Engineer: This site on a MaoC-like domain-containing protein mixes aromatic rings and a methionine with histidines, acids and a lysine. How does a nanobody cover the greasy parts while satisfying the polar groups beside them?

The target sequence is: MTTTSTPLTIGQQAPARTYGPLTRTDFVKYQGASGDFHPLHHDELFARDTGFPTVFSVGMLQAGLLVSFVTDWLGLANLRRFKVRFAEKVWPADTLTCAATVADIYEADDGRRIRIEMTCTRQTGEHALVGDAEFLLD

The starting nanobody is: EVQLVESGGGLVQAGGSLRLSCAASGSTFNTLMMGWYRQAPGKQRVVVASIHSDGIIFYSNSVKGRFTISRDNAKNTVYLQMNSLKPEDTAVYYCWLLDWVDRDYWGQGTQVTVSS

Folding the sequences together gives this model.
């Protein structure tokens, strides 16, 4: 829901939200909930045998954090498009900061829409995700 | 959907060289890494080399210094240059691609045979 009583304007930012530090247990919890049991996220020997220094987060874990962040802000029922590009891996002990900015407000066939630009950023400053989403305002 | 097509295998004498190619087609936008595995007769499939989307490269200890993995982004193709080949390198070599949503894709395999 867009749920704020205040009109949105181009350039407006959601209050940033930080998650973590993420743990190996967090990765395992997500795997159990999602049904994605790929061994790269829990099996240290498999990860090292594949050329990674250790296990890392499931890509859809941080995508889920980001979609929850923006839908808490603008309303799940209003979401019309959500698109992300995966960039950096997320490692144990990382903290992730989700941020979003109104990039455009426009008329579409189904009413007024808002396009936001959003990121999920590691404590290092590296983006784990970069993307945009569209929400219905009306 | 990703399709992987390997080429370049064959028969070579010990000390010789071969270059394997793996062309990727389809939905390759979300590629996390590509690489090569090999499976010798009666053994399990094991990693040989990998190249990550960020450019990091891994080699198994058995091929370090002899094999070189590289990528041509314009052709969506990964290569494995295999030098100083030994009979122990005899195997079926498989191209492998892993995407960010945890899907693995495998090529059909190409036979490399190194005669003593």

Analyst: Every structure and binding outcome here is computed, and none is measured in a laboratory. Numbering runs sequentially along each chain, without an antibody scheme.

Engineer: With the start as the running best, what does Leu32Pro in the binder's CDR1 do?

Analyst: It ranks far worse. Leu32 rests against target Phe56 and Lys89, while the proline candidate has no reliable placement. Proline may both shrink that contact and distort the loop.

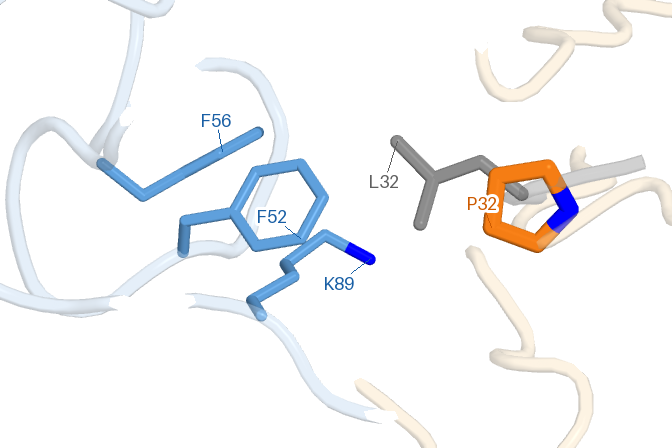
Leu32Pro is shown with the old side chain gray, the new one orange, and target Phe52, Phe56 and Lys89 blue. Only one of the repeated predictions is pictured each time, with dashes for its possible hydrogen bonds; some don't hold up in repeat predictions, and the text doesn't count them.

Engineer: And Leu32Thr?

Analyst: By the model, it is far less likely to bind, and its pose is uncertain. Both replacements lack leucine's nonpolar reach, which may be what target Phe56 and Lys89 require.

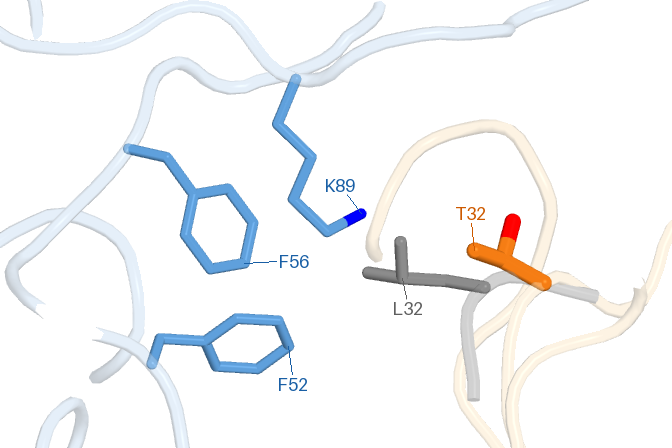
Leu32Thr appears with target Phe52, Phe56 and Lys89.

Engineer: What about Asp102Ser in CDR3?

Analyst: The modelled interaction gets much weaker. Asp102 touches target Asp36, His38 and His41, hydrogen bonding to His41. Serine removes a like charge near Asp36 but may be too short for that bond, though no dependable pose confirms this.

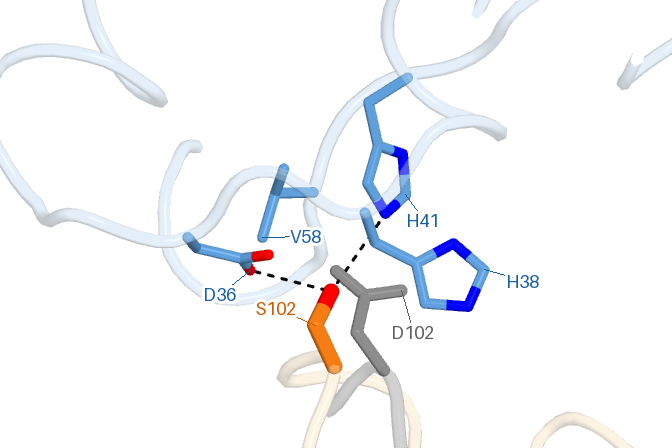
Asp102Ser is shown with target Asp36, His38, His41 and Val58.

Engineer: How do Val101Thr and Asp102Tyr fare together?

Analyst: They rank far worse, with no settled pose. Threonine adds a hydroxyl where valine meets target Met60, and tyrosine puts a large ring where aspartate meets the target histidines. Either could be responsible.

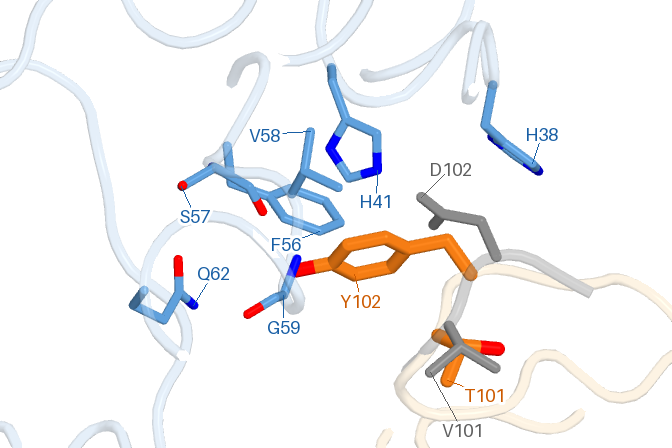
Val101Thr and Asp102Tyr are laid onto the earlier pose near target His38, His41, Phe56 and Val58.

Engineer: And Leu98Ile with Trp100Arg, also in CDR3?

Analyst: Binding becomes far less likely, by the model. Leu98 lies against target His38, and Trp100 spans target Phe86, Ala87 and Lys89. Trading that broad ring for a positive charge near lysine looks costly, but the new contacts are uncertain and neither substitution is isolated.

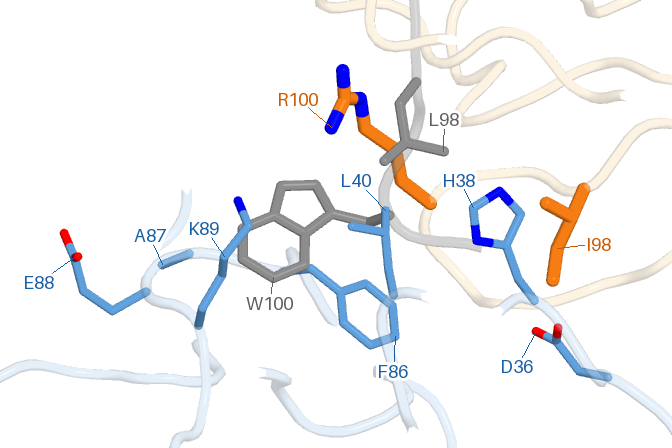
Leu98Ile and Trp100Arg appear with target His38, Phe86, Ala87 and Lys89.

Engineer: What does Met33Tyr do in CDR1?

Analyst: It ranks far worse. Met33 fits against target Thr50 and Phe52. The tyrosine candidate cannot be placed reliably, perhaps because a rigid ring needs more room than flexible methionine.

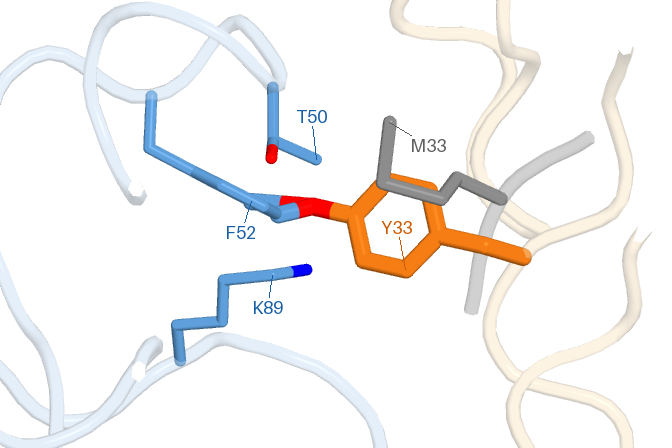
Met33Tyr is shown with target Thr50, Phe52 and Lys89.

Engineer: And Val101Lys?

Analyst: The modelled interaction weakens greatly. Lysine touches target Met60 just as valine does, so the likely cost is bringing a charge to a nonpolar patch.

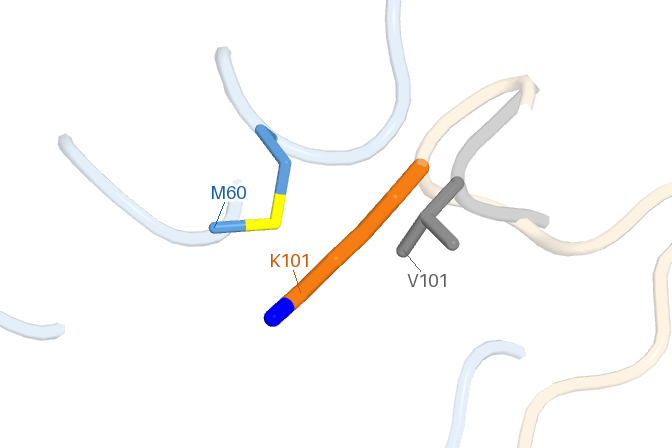
Val101Lys appears beside target Met60.

Engineer: What about Asp54Glu in CDR2?

Analyst: This candidate is far less likely to bind, by the model. Asp54 forms a salt bridge with target Lys89 while close to target Glu88. Glutamate keeps the charge yet yields no trustworthy pose, so its extra carbon may misplace the acid between these opposite charges.

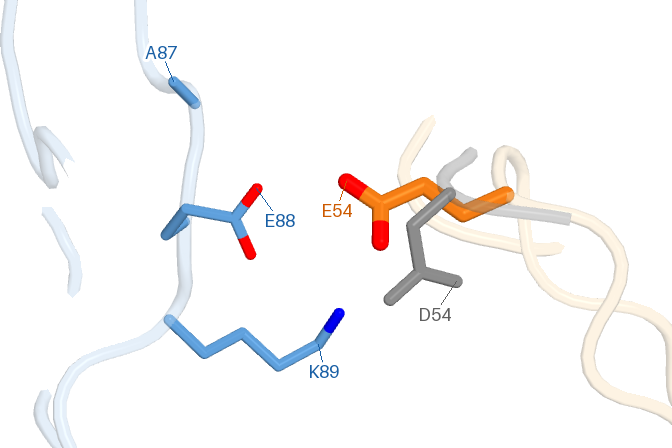
Asp54Glu is shown with target Ala87, Glu88 and Lys89.

Engineer: How about Trp100Thr with Asp102Met?

Analyst: The pair ranks far worse, and its placement is unresolved. It removes both the ring against target Phe86 and the acid bonded to target His41, so their effects cannot be separated.

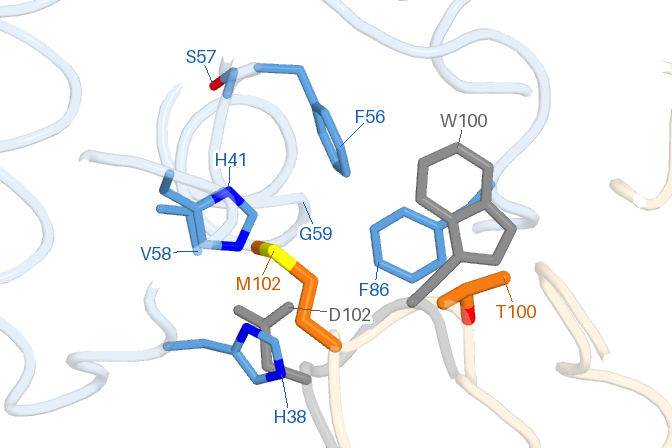
Trp100Thr and Asp102Met are laid onto the earlier pose near target His38, His41 and Phe86.

Engineer: And Met33Phe?

Analyst: The modelled interaction gets much weaker. Phenylalanine keeps methionine's contacts with target Thr50 and Phe52, so those do not explain the drop. Taken with tyrosine, it suggests that rings fit poorly here.

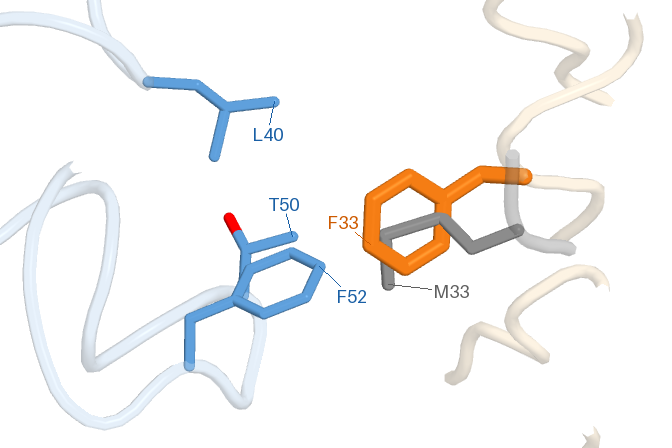
Met33Phe appears with target Leu40, Thr50 and Phe52.

Engineer: What happens with Leu98His and Trp100Ile?

Analyst: They rank far worse, leaving no credible pose. Histidine is more polar than the leucine against target His38, and isoleucine offers target Phe86, Ala87 and Lys89 less surface. Trp100 looks important, but each of these replacements comes with another substitution.

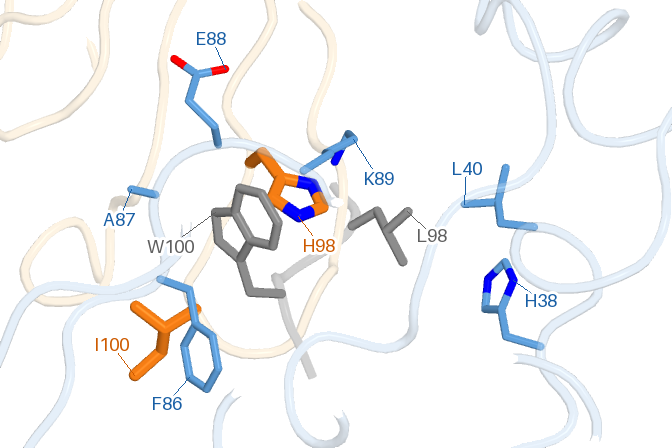
Leu98His and Trp100Ile are shown with target His38, Phe86, Ala87 and Lys89.

Engineer: And Asp102Gln?

Analyst: By the model, binding is much less likely. Glutamine can hydrogen bond, but no reliable pose shows it meeting target His41. Since serine also fares poorly, aspartate's particular length and charge probably suit the target histidines.

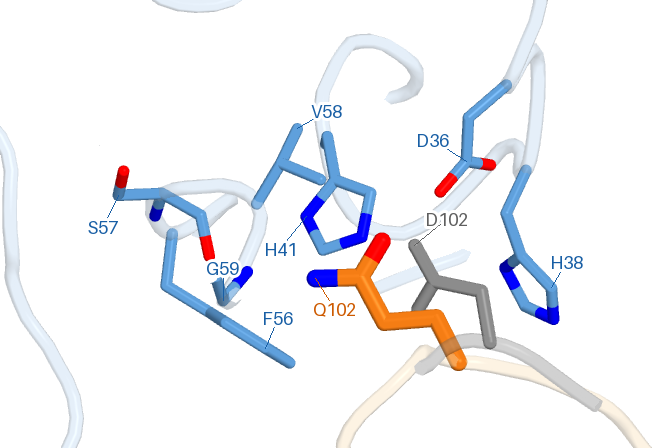
Asp102Gln is laid onto the earlier pose near target Asp36, His38 and His41.

Engineer: Still from the starting design, what does Met33Val do?

Analyst: It ranks better and becomes the running best. Valine keeps the contact with target Phe52, while both this position and binder Trp96 lose touch with target Thr50. A compact side chain may fit more easily than methionine or a ring.

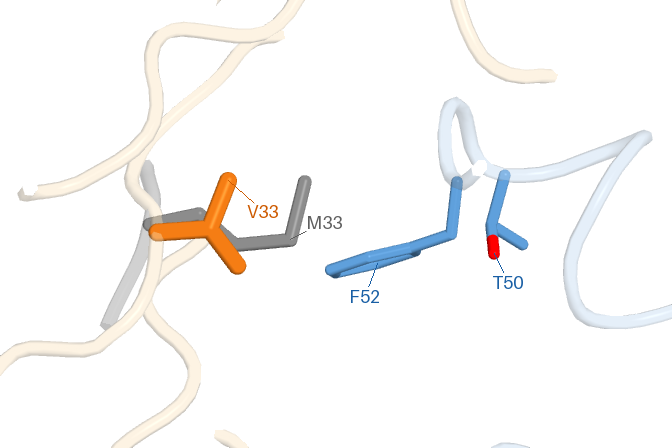
Met33Val appears with target Thr50 and Phe52.

Engineer: With Val33 carried forward, what about Ser53Tyr in CDR2?

Analyst: The ranking is about the same, so Ser53 stays. Serine only grazes target Ala87, whereas tyrosine leans on target Glu88 and hydrogen bonds to it. Binder Trp96 and Val101 gain contacts with target Thr50 and Phe86, respectively, but binder Asp54 loses its salt bridge, possibly cancelling the gains.

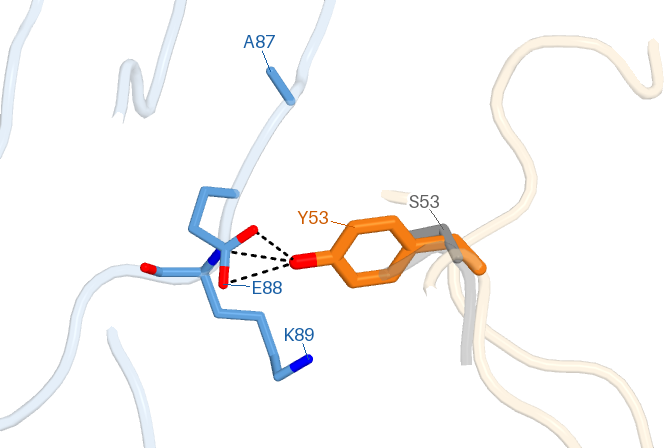
Ser53Tyr is shown with target Ala87, Glu88 and Lys89.

Engineer: And Asp54Lys?

Analyst: The modelled interaction becomes far weaker. The salt bridge switches from target Lys89 to Glu88. Binder Ser50 also bonds to the backbone of target Thr50, Trp96 touches that threonine, and binder Phe58 reaches target Asp49. These gains leave the drop unexplained, though the glutamate result also points to a need for a short acid facing Lys89.

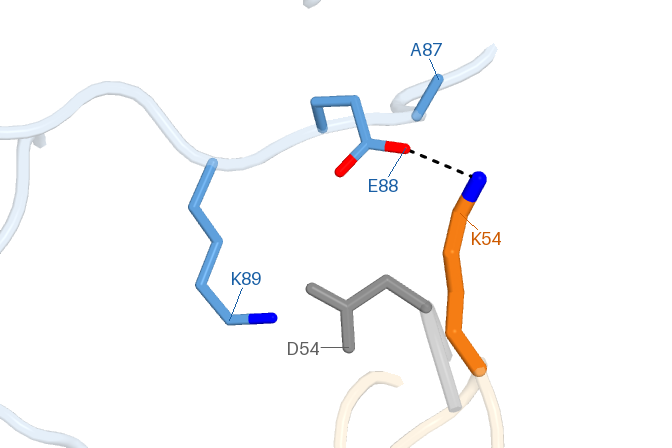
Asp54Lys appears with target Ala87, Glu88 and Lys89.

Engineer: What does Leu98Val do?

Analyst: It is about as likely to bind, by the model, so Leu98 stays. Valine still meets target His38, suggesting that a smaller aliphatic group suffices. Added contacts from binder Ser50 and Trp96 to target Thr50, and from binder His52 to target Gly51, bring no clear benefit.

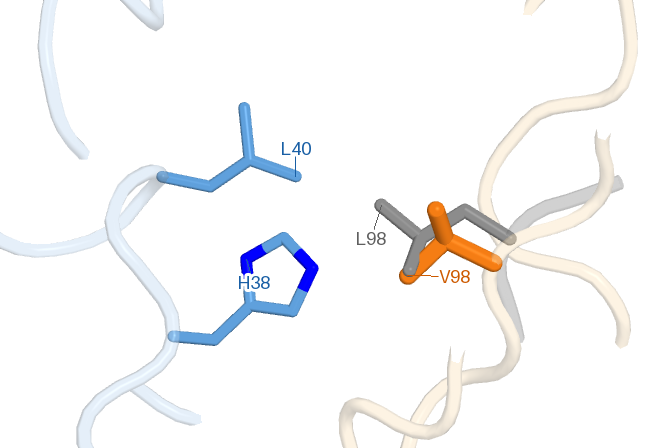
Leu98Val is shown with target His38 and Leu40.

Engineer: How about His52Asp in CDR2 with Val101Leu?

Analyst: The modelled interaction gets stronger, and both enter the running best. His52 touches target Phe52 and hydrogen bonds to target Lys89; aspartate exchanges these for a salt bridge to that lysine. The longer Leu101 keeps target Met60 and reaches Phe86. Binder Leu32 also gains target Phe52, and Trp96 regains target Thr50. Neither substitution can take the credit alone.

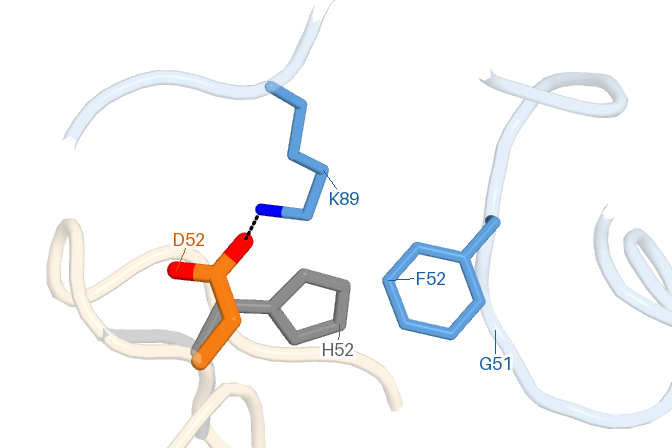
His52Asp appears with target Gly51, Phe52 and Lys89.

Engineer: From there, what does Asp52Gln do?

Analyst: It ranks better and is kept. Glutamine replaces the salt bridge with a hydrogen bond to target Lys89 and rests against target Phe52, which binder Leu32 stops touching. With binder Asp54 already paired to that lysine, a neutral group serving both neighbours may be worth more than a second acid.

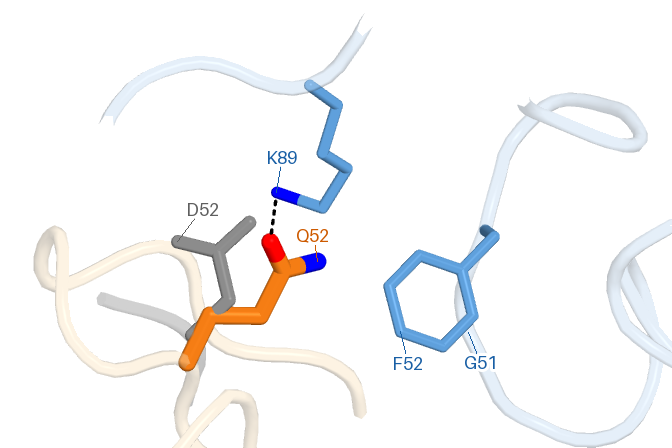
Asp52Gln is shown with target Gly51, Phe52 and Lys89.

Engineer: Which candidate is best overall?

Analyst: The one carrying Met33Val, His52Gln and Val101Leu, which ranks far better than the start and has a confidently predicted interface.

Its sequence is: EVQLVESGGGLVQAGGSLRLSCAASGSTFNTLVMGWYRQAPGKQRVVVASIQSDGIIFYSNSVKGRFTISRDNAKNTVYLQMNSLKPEDTAVYYCWLLDWLDRDYWGQGTQVTVSS

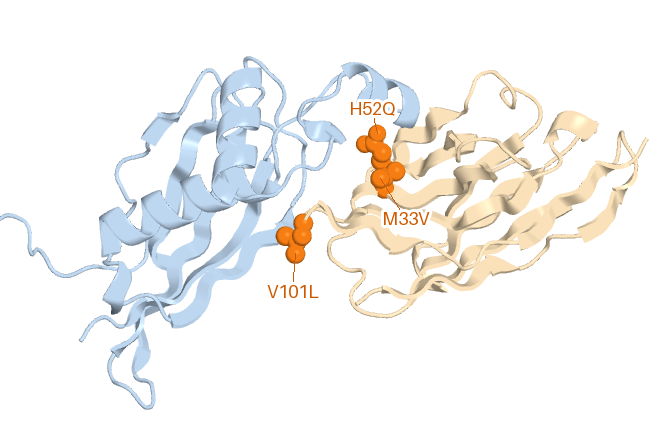
The whole final complex shows the target pale blue, the binder pale orange, and side chains that differ from the start as orange spheres.

Engineer: What does this target want from a binder?

Analyst: The predictions favor nonpolar side chains sized to each patch: Leu32 on target Phe56, compact Val33 on target Phe52, leucine or valine at 98 on target His38, and probably broad Trp100 and aliphatic Leu101 over the target's Phe86 and Met60 region. Binder Asn30 also meets Phe86, while binder Phe58 and Trp96 cover target Thr50.

For polar contacts, they favor Gln52 and the short acid Asp54 at target Lys89, and Asp102 at target His41, with binder Asp104 bonding to target His38. They disfavor proline or threonine at binder position 32, rings at 33, lysine at 101, and replacing Asp54 or Asp102, even though each sits near a target acid.